# Tuning a minibinder against a bacterial acetyltransferase

The target is a bacterial acetyltransferase, possibly just one domain of it: MSQPLVNPGTVQIEDEVWLGEGVCVMPNVTIGKHSVIGSNAVVTKNIPPYSVAVGIPAKVIRQYNHETKGWERV

The starting design is a 90-residue minibinder: SKRSAARLIRAVITEIMDEAPDEDNDIFDDLLNELLNLLDKSDSEEAAKEAMKILKRYEKKAKKSSKKGNKKLKKAIKKAIKKVKKFFNQ

Folding the sequences together gives this model.
Amino acid sequence: MSQPLVNPGTVQIEDEVWLGEGVCVMPNVTIGKHSVIGSNAVVTKNIPPYSVAVGIPAKVIRQYNHETKGWERV
Amino acid sequence: SKRSAARLIRAVITEIMDEAPDEDNDIFDDLLNELLNLLDKSDSEEAAKEAMKILKRYEKKAKKSSKKGNKKLKKAIKKAIKKVKKFFNQ
């Protein structure tokens, strides 16, 4: 982090994301807004907005459906 | 209190998810779904009170279940209840 002479991949955590303790996010991953990531998850691919993801590798288990205004199993 | 109920509920959710079972678990799934349904509520003590009611109900369900994963889930629920109690003590 404090050594900019290395050009690591980009990690982007959008607004209102909640990361559990011990979450690892791989380079070149974006975690979409309003998503919740379970503790100790390893996020290896982009996570869509309004999602709940858990595990190693992290898998989305719930997504918010804006039409029904409810969280649905994936 | 000025603390965010939404932040509390997210912290509760991550505490519960730390003990996600390796197998399908109806108690875990139902609990998670109920807590997620609270996420859209504004920063209100009503949402935090509802989180406490949900947690206590599922603590009882986990206590009565003989499934292997429910011992860890019960511990996570107890930790989450402590977080909610701390919220109301501020």
């Amino acid at each position: 982090m404090s050594q900019p002479l290395v050009n690591p991949g980009t990690v982007q955590i959008e607004d209102e994301v909640w990361l559990g303790e011990g979450v690892c996010v791989m380079p070149n991953v974006t975690i979409g807004k309003h998503s919740v990531i379970g503790s100790n998850a390893v996020v290896t691919k982009n996570i869509p907005p309004y999602s709940v993801a858990v595990g190693i590798p992290a898998k989305v288990i719930r997504q918010y459906n804006h039409e029904t205004k409810g969280w649905e199993r994936v | 209190s000025k603390r965010s109920a939404a932040r509390l509920i997210r912290a509760v959710i991550t505490e519960i998810m730390d003990e996600a079972p390796d197998e399908d678990n109806d108690i875990f799934d139902d609990l998670l779904n109920e807590l997620l349904n609270l996420l859209d509520k504004s920063d209100s003590e009503e949402a935090a009170k509802e989180a406490m009611k949900i947690l206590k109900r599922y603590e009882k369900k986990a206590k009565k279940s003989s499934k292997k994963g429910n011992k860890k889930l019960k511990k996570a629920i107890k930790k989450a209840i402590k977080k909610v109690k701390k919220f109301f003590n501020q």

The site combines target strands, carrying Val52, Val54, Arg62, Tyr64, Trp71 and Arg73, with loops carrying Glu16, Trp18, Ser39 and Tyr50. The binder's first helix reaches the loops and the two valines, while its second lies against the strands. Every structure here is computed, and the effect of each change is inferred from those models rather than measured.

## Round 1: Arg7 to Asn and Asp40 to Met

Changing Arg7 to Asn and Asp40 to Met gives a predicted gain, and both are carried forward. On the first helix, Asn7 rests against the target's Trp18, as the arginine does. On the second, Asp40 only grazes the target's Tyr64 and Trp71, whereas Met40 settles against both and Tyr50. A flexible, nonpolar chain plausibly suits these aromatic rings better than a carboxylate. Hydrogen bonds also appear from the binder's Asp18 and Asn33 to the target's Ser39 and Arg62, respectively. Neither change can be credited alone.

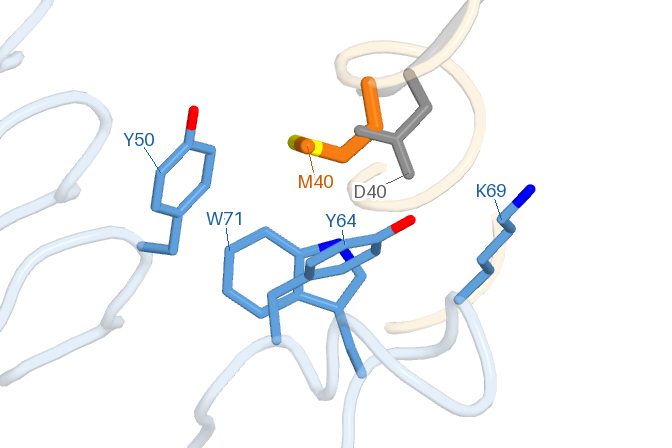
Asp40 to Met beside Tyr50, Tyr64 and Trp71, with the old side chain gray, the new one orange and target residues blue. These views use one predicted model apiece and draw its polar contacts as dashes; the text follows the consensus of the predictions, so the two can differ.

## Round 2: Asn33 to Leu

With Asn33 changed to Leu, the design is predicted to bind far worse. In the running best, this second-helix asparagine hydrogen-bonds to the target's Arg62 and the backbone of Trp71, and leans on that tryptophan. The variant has no reliable docked arrangement. Leucine is similar in size but cannot make those bonds, which suggests the position needs polarity.

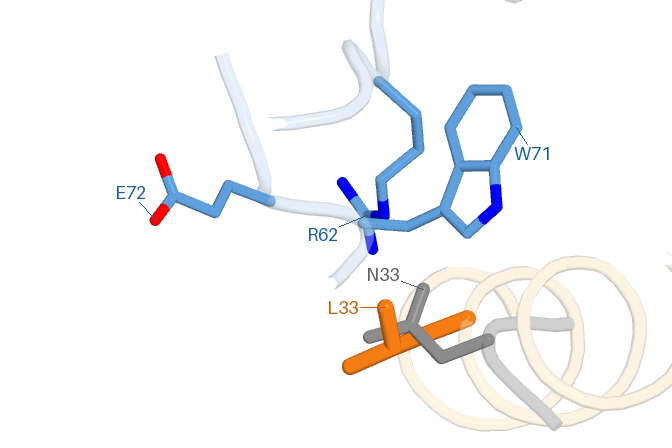
Asn33 to Leu near the target's Arg62, Trp71 and Glu72.

## Round 3: Arg10 to His and Leu36 to Ala

Arg10 to His together with Leu36 to Ala produces a large predicted loss. Arg10, on the first helix, forms a salt bridge with the target's Glu16 and lies against Trp18. Leu36, on the second, contacts the target's Val52 and Trp71. Histidine is shorter than arginine and mostly neutral, and alanine removes most of leucine's nonpolar bulk. Either could explain why the variant cannot be placed with confidence.

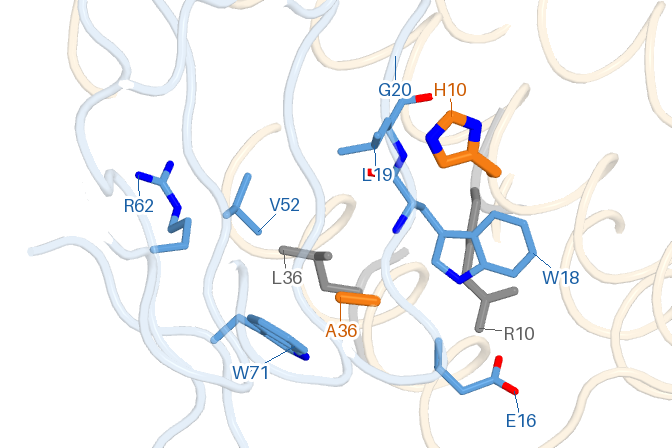
Arg10 to His and Leu36 to Ala, with the target's Glu16, Trp18, Val52 and Trp71.

## Round 4: Asn33 to Asp and Asn37 to Leu

Predicted affinity increases when Asn33 becomes Asp and Asn37 becomes Leu, so this pair joins the running best. Asp33 trades the asparagine's hydrogen bonds for salt bridges to the target's Arg62 and Arg73, while the binder's Asp24 loses its bridge to Arg73. One helical turn along, Asn37 merely brushes the target's Lys69, Gly70 and Trp71, but Leu37 sits against the Trp71 ring. An acid facing arginines and a leucine facing tryptophan both make chemical sense, though their shares cannot be separated.

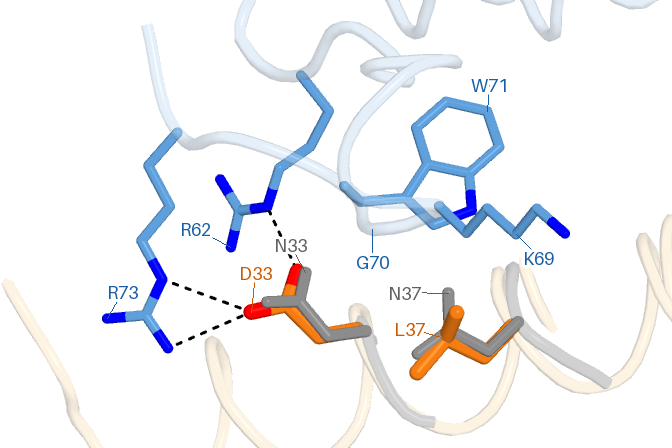
Asn33 to Asp and Asn37 to Leu, with the target's Arg62, Trp71 and Arg73.

## Round 5: Asn25 to Ser

Asn25 to Ser leaves predicted binding about the same and is not kept. The position is in the loop between the binder's first two helices, and neither small polar side chain makes a lasting contact with the target.

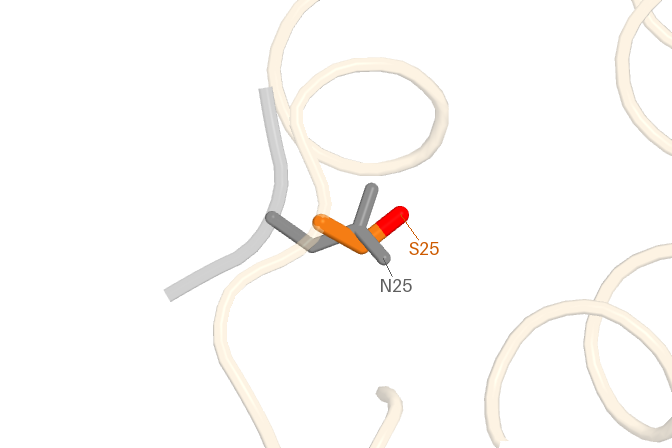
Asn25 to Ser, with no target residue near enough to draw.

## Round 6: Met17 to Leu

Met17 to Leu is predicted to boost binding and enters the running best. Both side chains reach from the first helix to the target's Val52 and Val54, so the contact partners do not explain the difference. Leucine has fewer rotatable bonds and favors helices, and it may fit this nonpolar patch at less conformational cost.

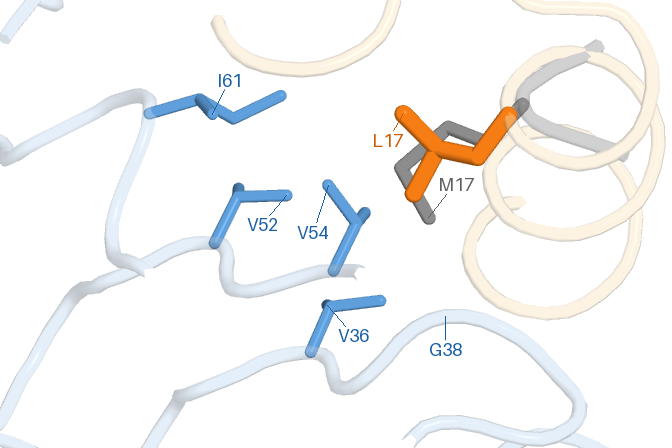
Met17 to Leu near the target's Val36, Val52, Val54 and Ile61.

## Round 7: Ile16 to Val and Asp24 to Ser

Combining Ile16 to Val with Asp24 to Ser has no clear predicted effect, and the running best stands. Neither position 16, in the first helix, nor position 24, in the loop, holds a steady target contact before or after. Trimming a methylene and removing a charge appear tolerable here.

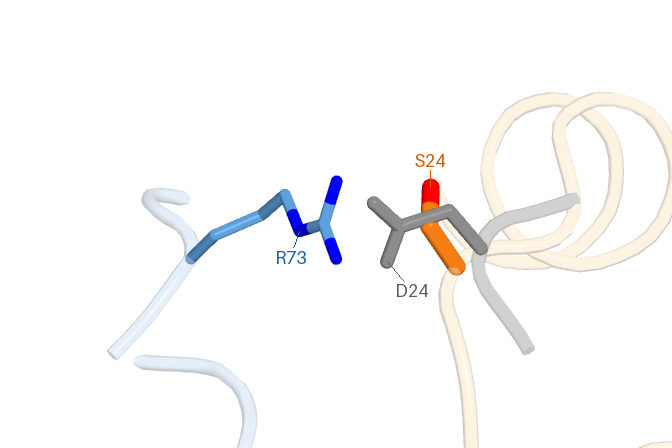
Asp24 to Ser near the target's Arg73.

## Round 8: Asp30 to Phe

Asp30 to Phe is expected neither to help nor to hurt, and is set aside. The second-helix aspartate forms a salt bridge with the target's Arg73, which the phenylalanine only skims. That bridge seems dispensable, perhaps because the binder's Asp29 and Asp33 are also available to the arginine.

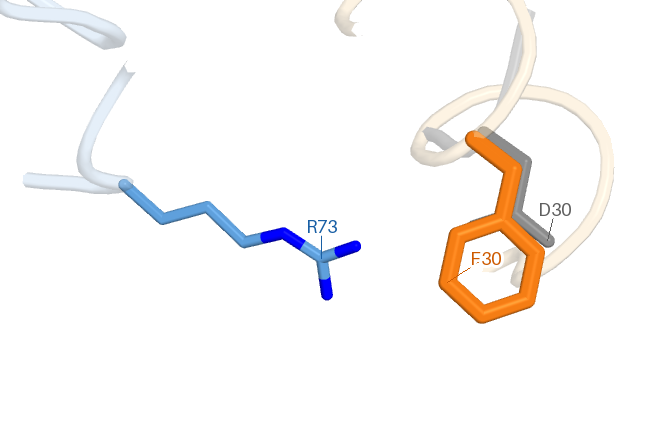
Asp30 to Phe beside the target's Arg73.

## Round 9: Arg10 to Leu

Predicted affinity decreases sharply with Arg10 to Leu. Leucine still meets the target's Trp18 but cannot pair with Glu16. Other contacts shift too: the binder's Ala6 replaces Asn7 against Trp18, Asp33 loses its bridge to the target's Arg62, and Asp24 gains one to Arg73. Nonpolar contact alone seems insufficient at position 10, where the charge pair may help align the whole binder.

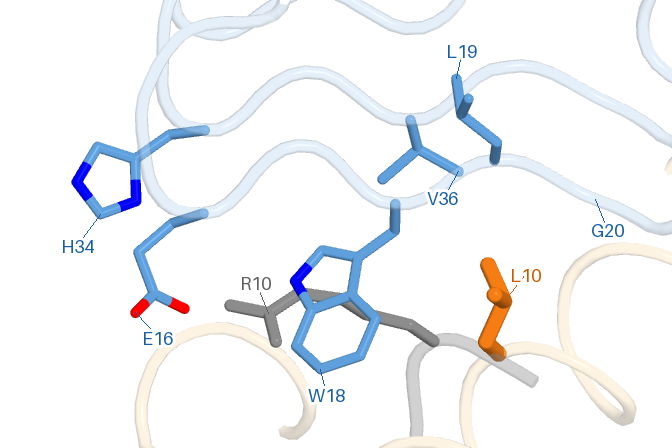
Arg10 to Leu beside the target's Glu16 and Trp18.

## Round 10: Asn7 to Lys and Leu17 to Gln

Asn7 to Lys, made with Leu17 to Gln, is predicted to diminish binding greatly. The running best has Asn7 on the target's Trp18 and Leu17 on its Val52 and Val54, but the variant finds no dependable placement. Glutamine is the likelier cause, since it brings a polar amide to two valines, although the lysine may contribute.

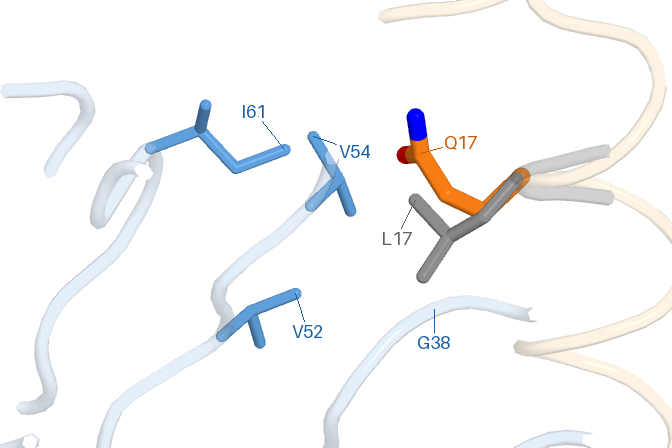
Leu17 to Gln near the target's Val52, Val54 and Ile61.

## Round 11: Arg10 to Trp and Leu17 to Phe

A large predicted loss follows from Arg10 to Trp with Leu17 to Phe. How the variant docks is uncertain, so the explanation rests on the old contacts. Tryptophan cannot replace the salt bridge to the target's Glu16, and phenylalanine may be too bulky for leucine's place on Val52 and Val54. Either or both could be responsible.

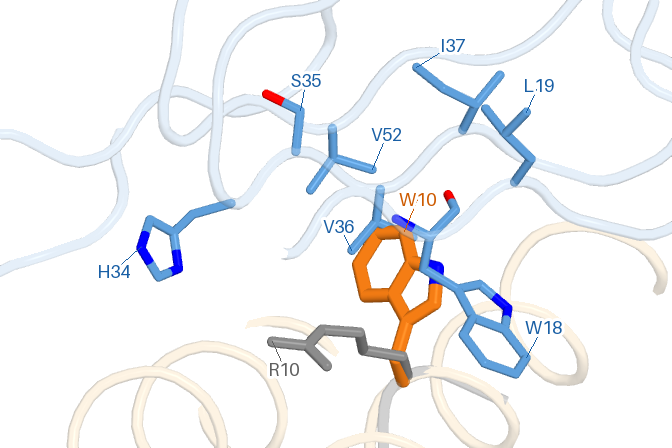
Arg10 to Trp, with the variant laid onto the earlier design's pose, near the target's Trp18, His34 and Val36.

## Round 12: Glu50 to Lys

Changing the binder's Glu50 to Lys makes little predicted difference and is not retained. This third-helix position has no persistent contact with the target in either form, which probably explains why even a charge reversal is tolerated.

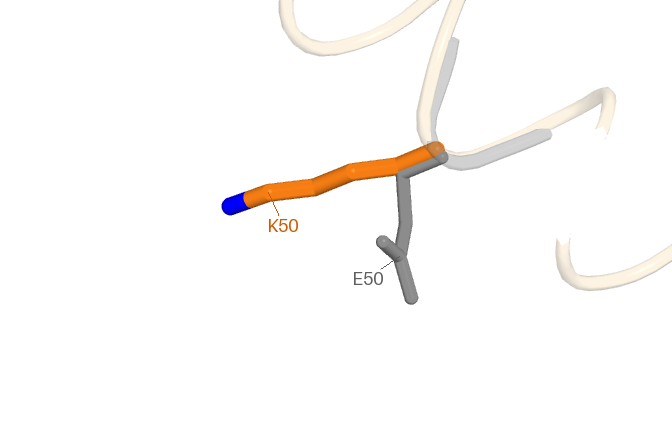
Glu50 to Lys, with no target residue within drawing range.

## Round 13: Asn25 to Ser

Asn25 to Ser, now in a design carrying Leu17, is again predicted to bind about as well as the running best. The loop residue still has no steady partner on the target, and asparagine stays.

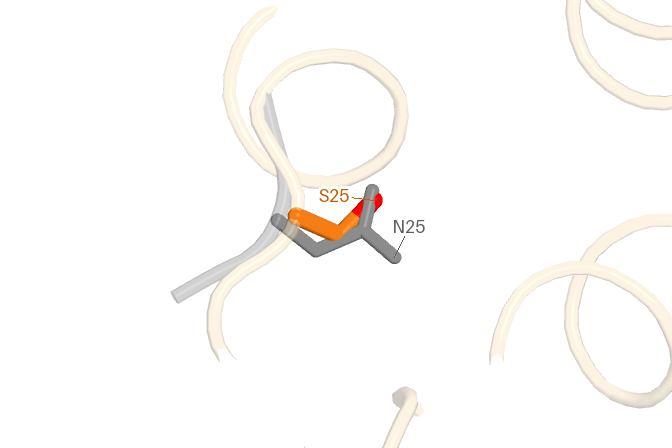
Asn25 to Ser, with no target residue close enough to show.

## Round 14: Asp29 to Tyr

Asp29 to Tyr is expected to hurt considerably. From the second helix, Asp29 forms salt bridges with both Arg62 and Arg73 of the target. Tyrosine lies against Arg62 but makes neither bridge, and the binder's Leu32 loses its contact with that arginine. The binder's Asp24 picks up a bridge to Arg73, apparently without compensating. Unlike its neighbor Asp30, Asp29 engages both arginines, which may be why it is harder to replace.

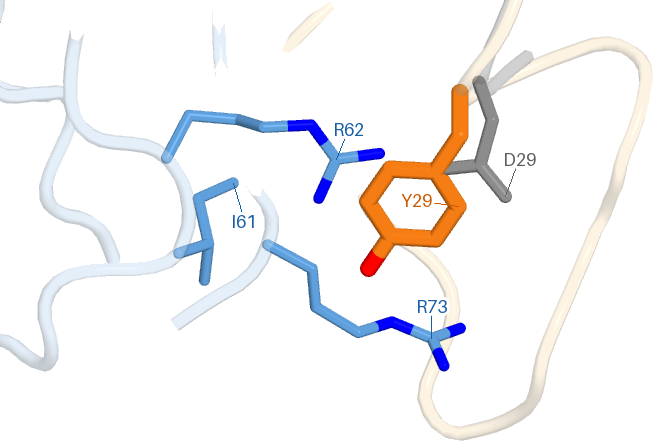
Asp29 to Tyr with the target's Ile61, Arg62 and Arg73.

## Round 15: Arg10 to Lys and Asp18 to Ala

The design with Arg10 to Lys and Asp18 to Ala is predicted to bind worse. Lysine preserves both the bridge to the target's Glu16 and the contact with Trp18, while alanine gives up the first helix's hydrogen bond to the target's Ser39. The binder's Thr14 and Leu17 gain contacts, but Leu37 comes away from the target's Trp71. The loss is milder than in the other position 10 variants, consistent with the charge mattering. It could reflect the missing hydrogen bond, lysine's smaller head group, or both.

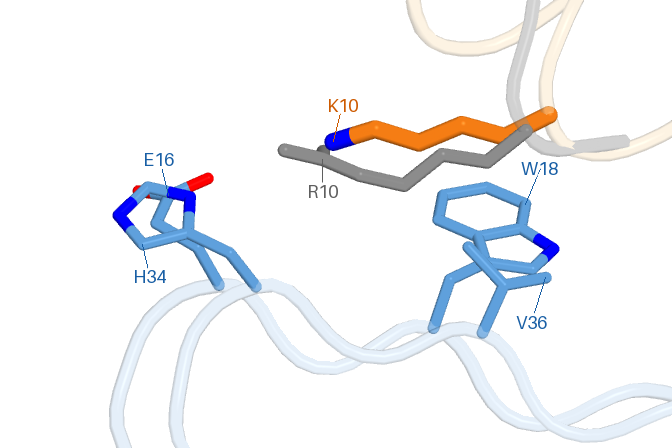
Arg10 to Lys beside the target's Glu16 and Trp18.

## Round 16: Leu17 to Ile and Leu32 to Met

Pairing Leu17 to Ile with Leu32 to Met is predicted to weaken binding substantially. Ile17 still contacts the target's Val52 and Val54 and adds Gly38. On the second helix, Leu32 rests against the target's Arg62, whereas Met32 hardly reaches it. These modest differences do not account well for so large a loss. Isoleucine's branching near the backbone may sit poorly in the helix, or Leu32 may help position the arginine.

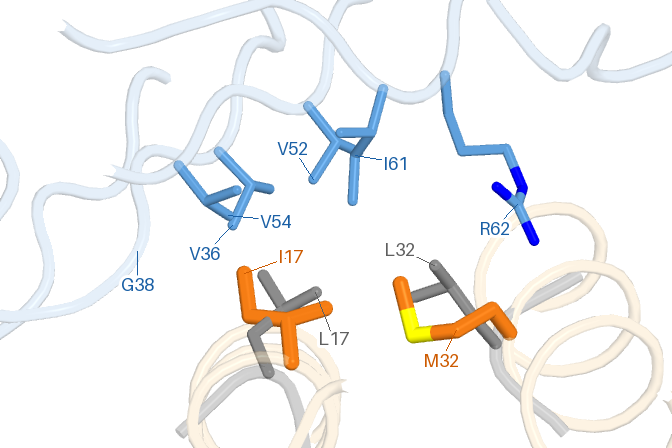
Leu17 to Ile and Leu32 to Met, with the target's Gly38, Val52, Val54 and Arg62.

## Round 17: Asp30 to Glu

Predicted affinity holds roughly steady with Asp30 to Glu, which is not adopted. The longer acid keeps the charge but forms no stable bridge to the target's Arg73. As with phenylalanine, losing this contact seems to cost little.

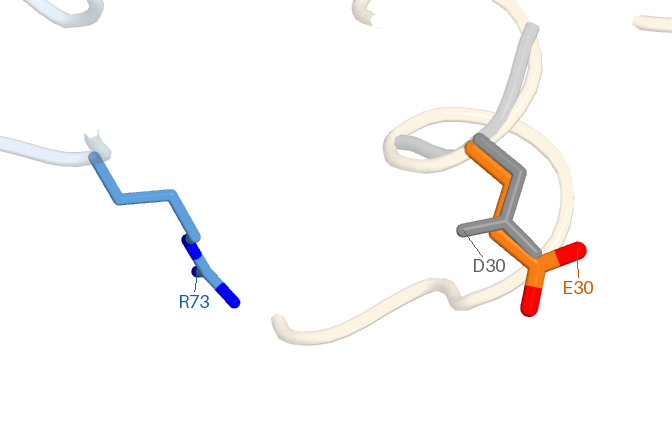
Asp30 to Glu near the target's Arg73.

## Round 18: Asp24 to Ser

Asp24 to Ser on its own brings no appreciable predicted gain or loss, so the running best is unchanged. Neither loop side chain stays in contact with the target. The bridge that Asp24 makes to the target's Arg73 in some other variants appears incidental.

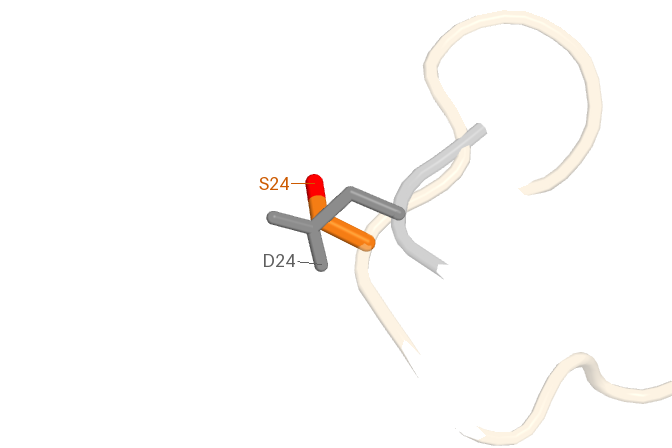
Asp24 to Ser, with no target residue near enough to include.

## The final design

The best design overall comes from round 6: SKRSAANLIRAVITEILDEAPDEDNDIFDDLLDELLLLLMKSDSEEAAKEAMKILKRYEKKAKKSSKKGNKKLKKAIKKAIKKVKKFFNQ

It carries Arg7 to Asn, Met17 to Leu, Asn33 to Asp, Asn37 to Leu and Asp40 to Met. It is predicted to bind far better than the starting design, and its interface is modelled with confidence.

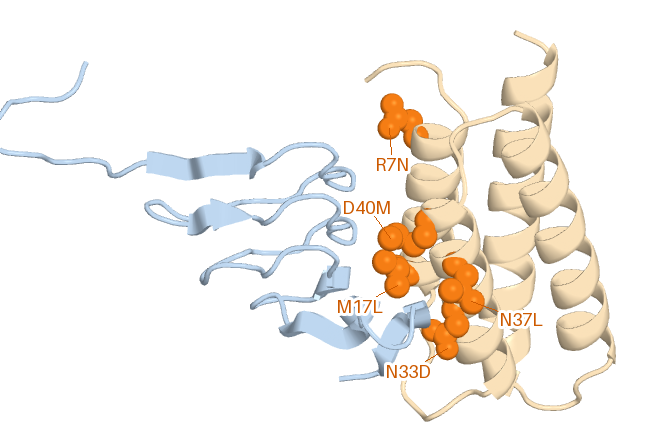
The whole final complex, with the target pale blue, the binder pale orange and the side chains that differ from the start as orange spheres.

## What this target wants from a binder

On the first helix, the predictions favor a long, positive side chain at position 10, preferably arginine, that pairs with the target's Glu16 while lying against Trp18. They favor leucine over methionine at 17, facing the target's Val52 and Val54. Asp18 may be worth keeping for its hydrogen bond to the target's Ser39.

On the second helix, they favor aspartates at 29 and 33, each bridging the target's Arg62 and Arg73. Nonpolar side chains complete this face: Leu32 against Arg62, Leu36 against Val52 and Trp71, Leu37 against Trp71, and Met40 among Tyr50, Tyr64 and Trp71. Support for these four comes only from paired changes.

The predictions argue against replacing the charged or polar groups at binder positions 10, 29 and 33 with hydrophobic or aromatic ones. Glutamine, phenylalanine and isoleucine at 17 also look risky, though each comes with a second change. Binder positions 16, 24, 25, 30 and 50 tolerate the substitutions tried but offer no predicted gain.